# Mutating a minibinder against a Cro/C1-type HTH protein

The target is a Cro/C1-type HTH DNA-binding domain-containing protein.

Target sequence: MDKYKINEYLYRLNVVEYSAARKIIPKVLDISLNTFHNYRNIKIDSETDIPYGIIRKLEILFDVKRGDLENFQLKGKDLKTLIYSEKGK

Starting minibinder: MSEKEKLKKELFELQKEFKEEGVNVSLVQLFFLLKRLYGFSDEFEDEFMDELKKDIMKKNEPDKEYYYEEDKGVLDFLKKKYKEIKKKKNQ

Folding the sequences together gives this model.
Amino acid sequence: MDKYKINEYLYRLNVVEYSAARKIIPKVLDISLNTFHNYRNIKIDSETDIPYGIIRKLEILFDVKRGDLENFQLKGKDLKTLIYSEKGK
Amino acid sequence: MSEKEKLKKELFELQKEFKEEGVNVSLVQLFFLLKRLYGFSDEFEDEFMDELKKDIMKKNEPDKEYYYEEDKGVLDFLKKKYKEIKKKKNQ
Repeated sequence: MDKYKINEYLYRLNVVEYSAARKIIPKVLDISLNTFHNYRNIKIDSETDIPYGIIRKLEILFDVKRGDLENFQLKGKDLKTLIYSEKGK
Repeated sequence: MSEKEKLKKELFELQKEFKEEGVNVSLVQLFFLLKRLYGFSDEFEDEFMDELKKDIMKKNEPDKEYYYEEDKGVLDFLKKKYKEIKKKKNQ
């Protein structure tokens, strides 16, 4: 499973749109095509992340909401919960 | 016949088979399905898609709208359907 839904949005394109996207997306992101492919191939269990600024640009390019490209969910408690839960120990 | 020409024929035949099962799929979706199954490299994808684009543009026919499932993995759905199609052919 991919860590980010980039391929999921790419295969909604037809062949002509997809071919154009391969040229447009790396140019807009200011990265190489190879770097873009590396981002597409990050697996869900990888420690590697796409830089936040690039994720924001991809959200704009795919016209999706913040967080929509993530196939993972970060779990955790807010800081105040963590601070006050330690008192009973 | 080159590997790319064989794959083009396979994609068009598979698109027909999906259509016979009531599923309209794009050539892009089918290529990604096969890439997941067979492990094509990104370099092969880039070369193949450029050749496929040229063939599509020669036909003067735009791609049709394709089936999508909201909040679901399209490739997971297509993989399930692909297995069903292959089971029928093995009977």

All structures and outcomes here are computed, so each verdict rests on a prediction rather than a laboratory measurement.

1. The first round applies D42H, E45Y and D50A to helix 3 of the binder. D42 lies against target H37 and hydrogen-bonds to N41, E45 bonds to target Y18 and R40, and D50 forms a salt bridge with target R22. Predicted affinity decreases sharply, and the variant cannot be placed reliably on the target. Removing three acids, two of them paired with arginines, probably costs electrostatic attraction. The starting design remains the current lead.

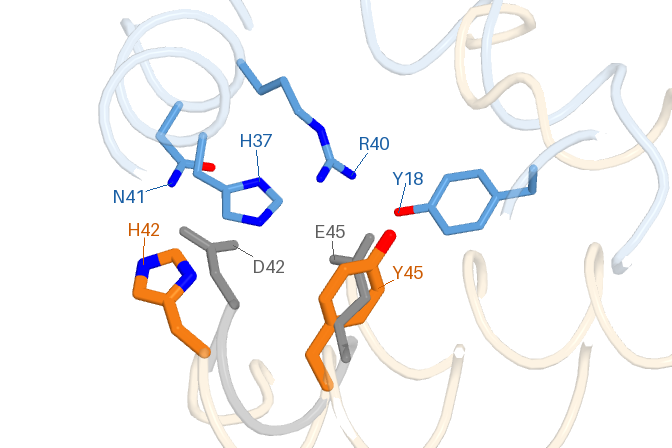
E45Y and D42H overlaid on the lead's pose near Y18, H37, R40 and N41, with old side chains gray, new ones orange and target residues blue. These views use one predicted model apiece and draw its polar contacts as dashes; the description keeps to bonds found in a majority of the models.

2. D42G, M57Q and L75V change binder residues that respectively meet target H37 and N41, graze V16 and rest on Y11. The variant ranks lower and has no dependable pose. Glycine removes a hydrogen-bonding side chain and may loosen helix 3, but any of the three mutations could contribute.

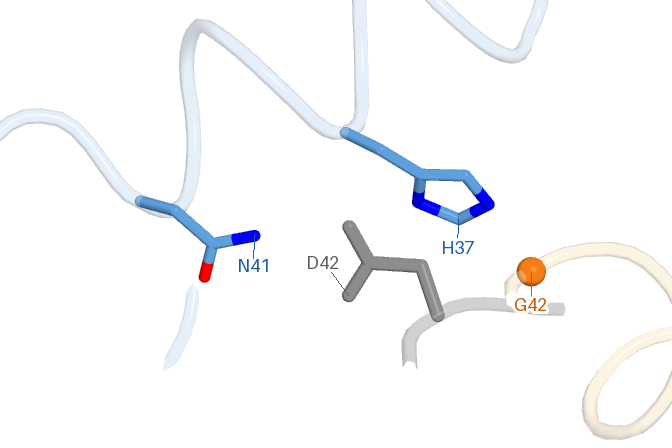
D42G beside target H37 and N41.

3. This round combines F32Y and K35R in helix 2 with E45D. Binder F32 touches target Y11, Y18 and R40, K35 sits near the similarly charged R40, and E45 bonds to Y18 and R40. The modelled interface deteriorates severely, leaving the binding geometry uncertain. Although each mutation is conservative, together they may disturb a fit that depends on side-chain size and reach.

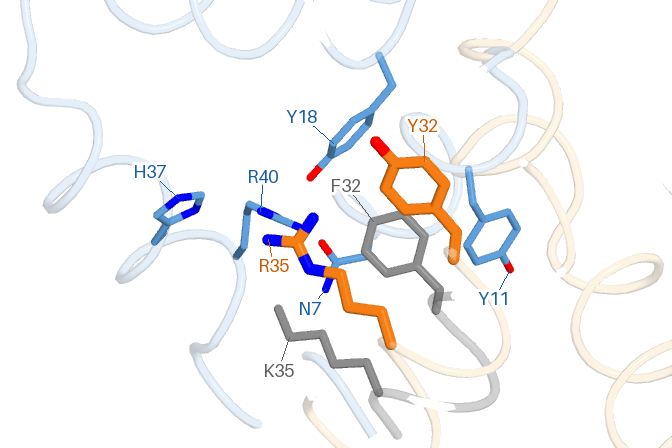
F32Y and K35R overlaid on the lead's pose near target Y11, Y18 and R40.

4. V28E replaces a helix 2 valine nestled among target Y11, N14, V15 and Y18. The variant is far inferior by the score, and no convincing complex emerges. A likely reason is the cost of stripping water from a carboxylate in a site with no positive partner.

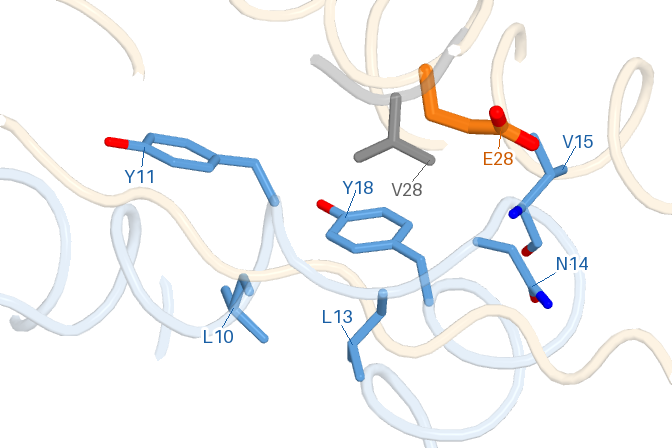
V28E overlaid on the lead's pose among target Y11, N14, V15 and Y18.

5. D42H alone changes the aspartate that meets target H37 and N41. Predicted affinity decreases, and the new contacts cannot be assigned. The small acid probably suits this polar patch better than a ring does. The loss is milder than in round 1, suggesting that E45Y, D50A or both added damage there.

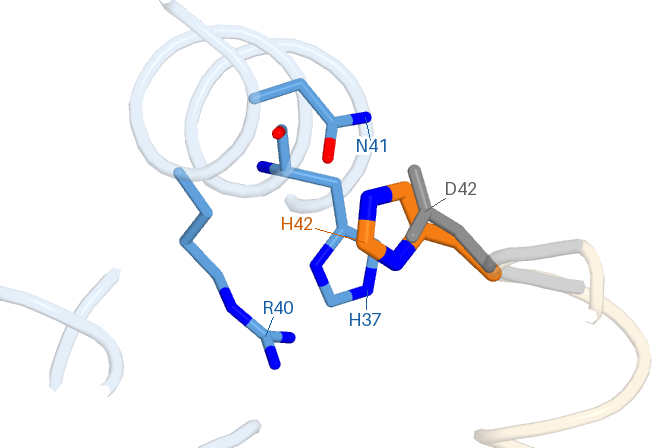
D42H beside target H37, R40 and N41.

6. D46Q alters a helix 3 aspartate that forms a salt bridge with target R22 and a hydrogen bond with H37. The design ranks much lower and lacks a trustworthy pose. Glutamine can still hydrogen-bond, so the missing charge or the added length is the likely problem.

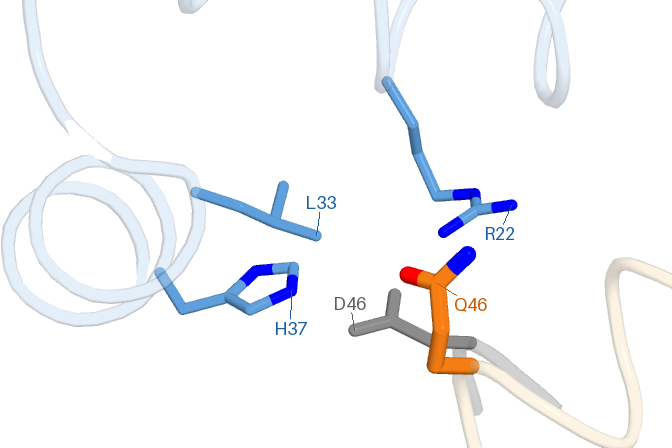
D46Q overlaid on the lead's pose near target R22, L33 and H37.

7. S26A, I56V and V74I come together. Binder loop residue S26 brushes target Y11 and L13, I56 in helix 3 grazes target V15, and V74 in helix 4 rests against target Y11. Predicted affinity decreases greatly, with the binder's placement unresolved. These modest contacts do not explain so large a loss.

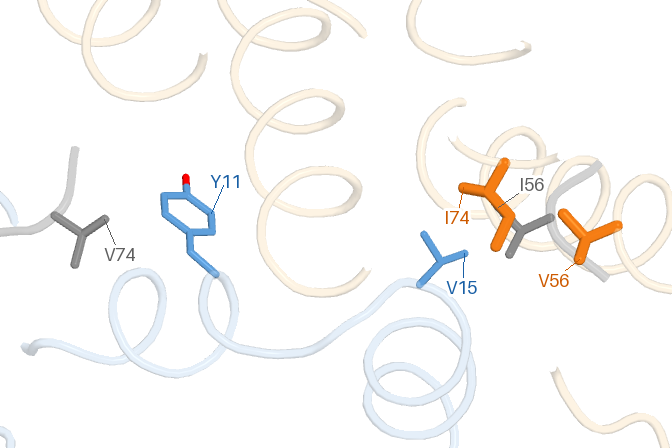
I56V and V74I with target Y11 and V15.

8. V28H, again made on the starting design, changes the valine surrounded by target Y11, N14, V15 and Y18. The modelled interface improves greatly, and this variant becomes the current lead. Histidine keeps those neighbours and adds a hydrogen bond to the backbone of target L13. It probably succeeds where glutamate did not because it can donate a hydrogen bond while remaining neutral. Elsewhere, binder K35, D42 and D46 gain bonds to target Y11, R40 and Y18, respectively, while some contacts lapse, including the hydrogen bond from E45 to Y18.

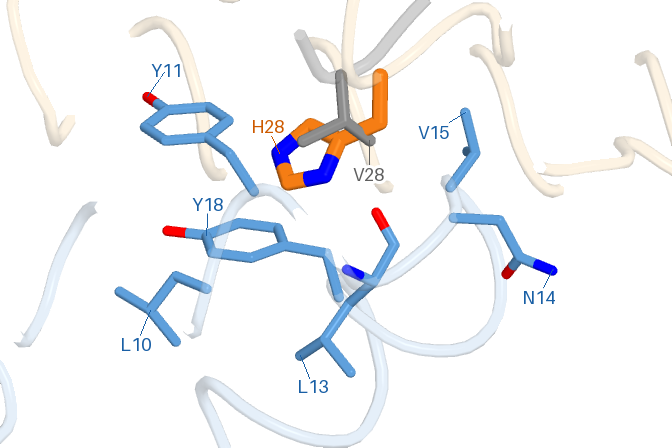
V28H among target Y11, L13, N14, V15 and Y18.

9. E45M, D46H and I56V are added to the H28 lead. Here binder E45 engages target Y11, Y18 and R40, D46 engages Y18, H37 and R22, and I56 touches V15. The result is far inferior by the score and gives no reliable pose. Losing two acids plausibly dismantles the polar network, though the mutations' separate effects are unknown.

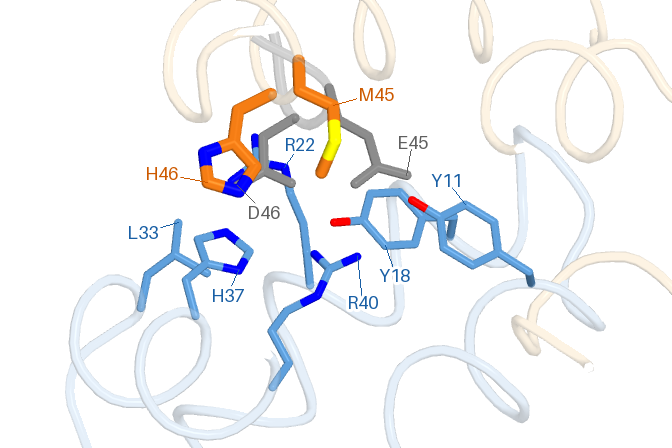
D46H and E45M overlaid on the lead's pose near target Y11, Y18, R22, H37 and R40.

10. H28V, L37V and K64E change the histidine bonded to target L13 and two binder residues with no persistent target contact. The variant ranks much lower. Valine has the same packing partners but loses the backbone bond, and the other bonds gained in round 8 also disappear. Since that round isolated position 28, the reversion is the likeliest cause.

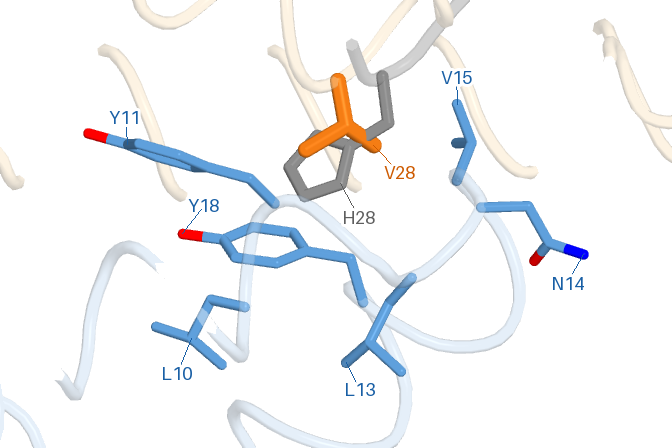
H28V among target Y11, L13, N14, V15 and Y18.

11. F32R replaces the helix 2 phenylalanine lying against target Y11. Predicted affinity decreases steeply, and the complex becomes too uncertain to show why. In this sequence, at least, arginine is a poor substitute for the aromatic ring.

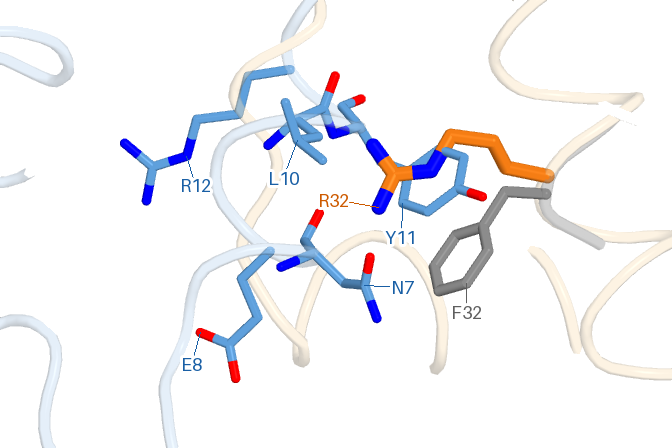
F32R overlaid on the lead's pose near target E8, Y11 and R12.

12. R36Q neutralizes a helix 2 arginine close to the positive target residue K43. The variant is inferior by the score. Glutamine makes no lasting target contact, and relieving an apparent repulsion would be expected to help, so the contacts leave this outcome unexplained.

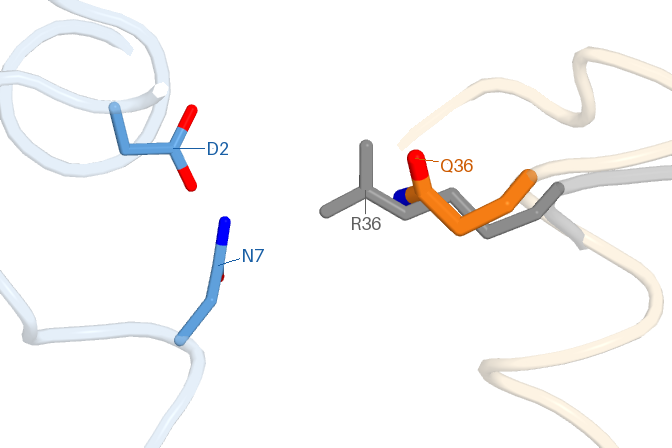
R36Q with target D2 and N7.

13. This round makes Q29M, K53Y and D63E. Binder Q29 skims target Y11, K53 lies on V16 and S19, and loop residue D63 bonds to N14 and the V15 backbone. The modelled interface deteriorates. M29 now presses on Y11 and Y53 keeps the lysine's partners, but E63 loses the hydrogen bond to N14. Binder H28 and K35 also lose interactions with Y11, and D50 its bond to S19, which may outweigh the added packing.

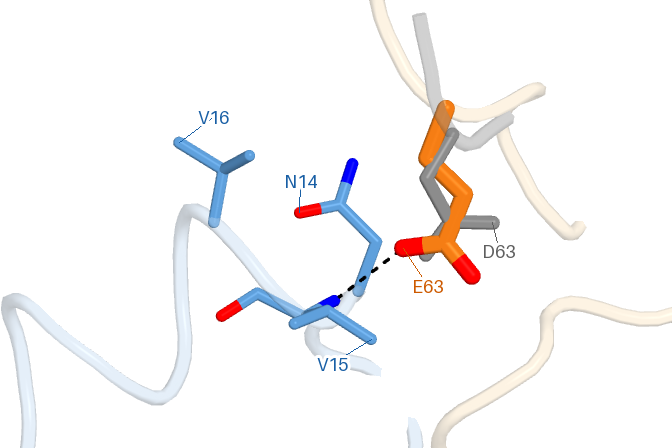
D63E beside target N14, V15 and V16.

14. F32R, K53S and E65D are applied together. Binder F32 touches target Y11, K53 touches V16 and S19, and loop residue E65 lies near the negative target residue E17. Predicted affinity increases, and all three mutations join H28 in the current lead. R32 still meets Y11, S53 retains V16, and D65 has no regular target partner. Binder M57 gains contact with V16, while H28 loses V15. A smaller residue 53 may let helix 3 settle closer, and D65 may ease repulsion, but neither is tested alone. Given round 11, the effect of R32 seems to depend on these companions.

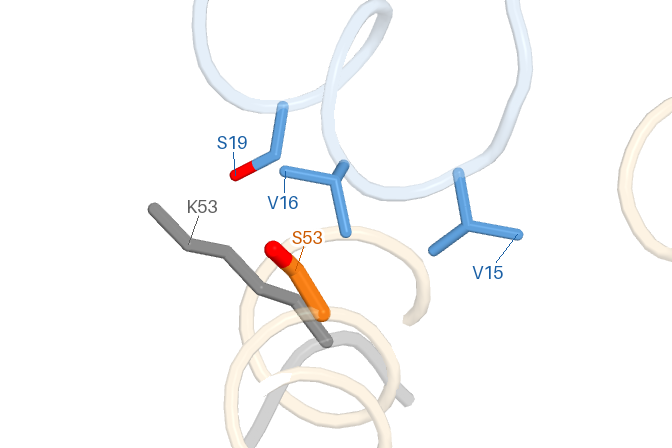
K53S beside target V15, V16 and S19.

15. S53W puts tryptophan in place of the new serine next to target V16. The design ranks far lower. W53 still touches V16, and binder M49 gains a backbone hydrogen bond to target S19, but M57 no longer rests on V16. The bulky ring probably obstructs close packing, which is also consistent with the tyrosine variant in round 13.

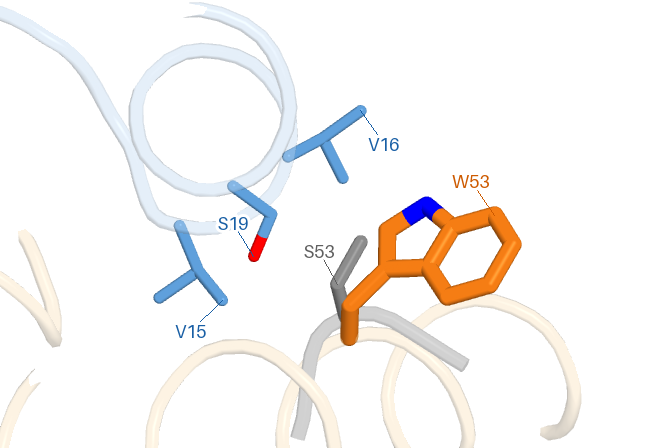
S53W beside target V15, V16 and S19.

16. E45Y changes the glutamate that lies against target Y11 and Y18, hydrogen-bonds to Y11 and pairs with R40. The modelled interface deteriorates. Tyrosine keeps only the Y18 contact, and the bonds from binder K35 to Y11 and D42 to R40 vanish, although D46 gains a salt bridge to target R22. The glutamate appears to organize its polar neighbours.

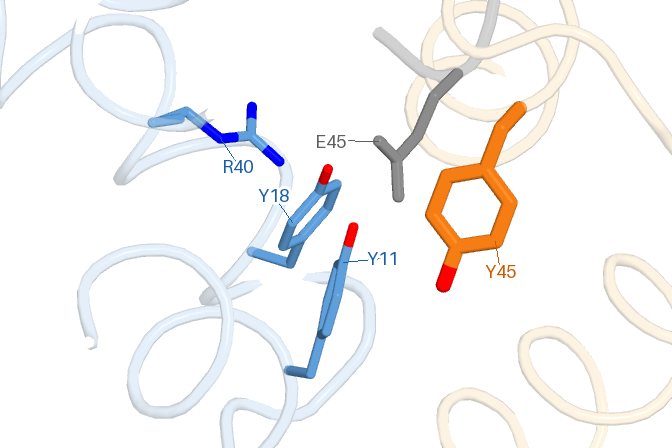
E45Y with target Y11, Y18 and R40.

17. E45H places a smaller ring at the same site between target Y11, Y18 and R40. Predicted affinity decreases. Histidine touches only Y18, with the same surrounding gains and losses as tyrosine. Two different rings giving one pattern point to the missing carboxylate as the cause.

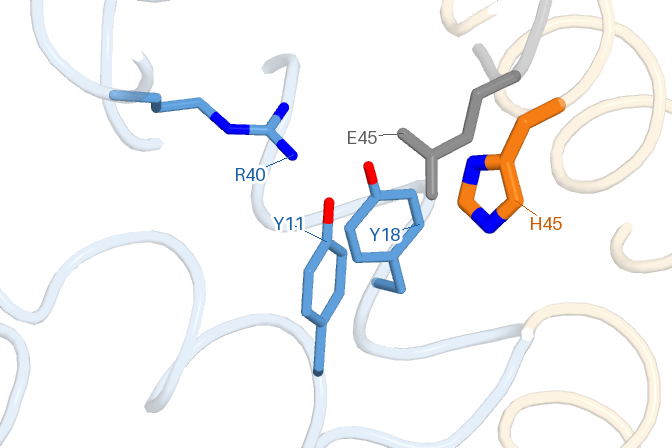
E45H with target Y11, Y18 and R40.

18. L52K replaces a helix 3 leucine resting on target V15. The variant is much inferior by the score and has no well-defined pose. A charged amine is probably costly to bury against a nonpolar valine.

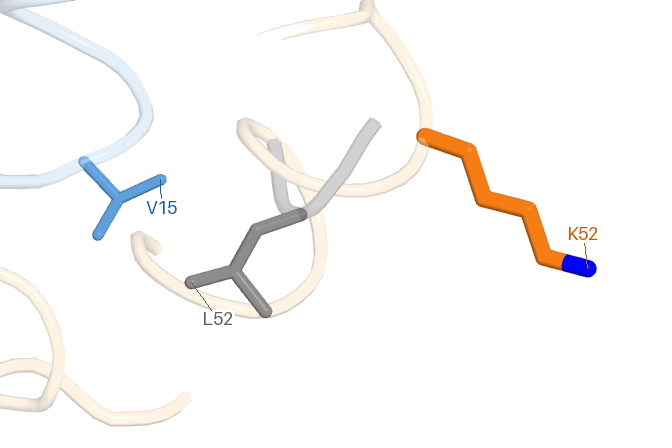
L52K overlaid on the lead's pose beside target V15.

19. D46K reverses the charge of the aspartate that bonds to target Y18 and H37 and lies against R22. The modelled interface deteriorates drastically, with no credible placement. Lysine cannot accept hydrogen bonds and probably repels R22. Together with D46Q, this suggests that the site needs a short acid.

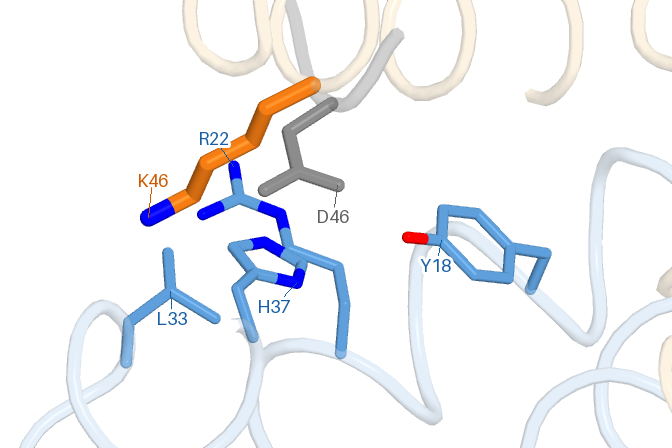
D46K overlaid on the lead's pose near target Y18, R22, L33 and H37.

The best design is the lead from round 14, carrying V28H, F32R, K53S and E65D. It ranks far higher than the start, and its interface is predicted with confidence.

Final sequence: MSEKEKLKKELFELQKEFKEEGVNVSLHQLFRLLKRLYGFSDEFEDEFMDELSKDIMKKNEPDKDYYYEEDKGVLDFLKKKYKEIKKKKNQ

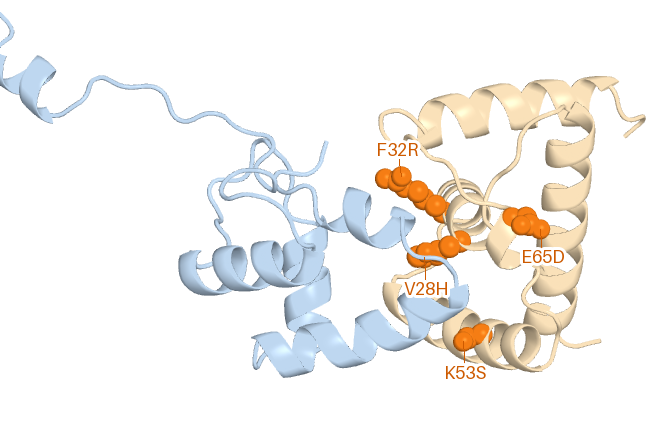
The final complex, with the target pale blue, the binder pale orange and side chains that differ from the start as orange spheres.

The predictions favor histidine at binder position 28, fitting among target Y11, N14 and Y18 and bonding to the L13 backbone. They also favor an acidic face on helix 3, with D42, E45 and especially D46 addressing target Y11, Y18, R22, H37 and R40. Binder D50 pairs with target R22 and K23, though it is never tested alone.

Target V15 and V16 are best covered by nonpolar side chains, here binder M49, L52, I56 and M57, apparently with a small residue at 53. Binder D63 secures the adjacent V15 backbone, and arginine at 32 is supported only alongside S53 and D65. The predictions disfavor glutamate at 28, lysine at 52, a bulky ring at 53, and removal of the acid at 42, 45 or 46.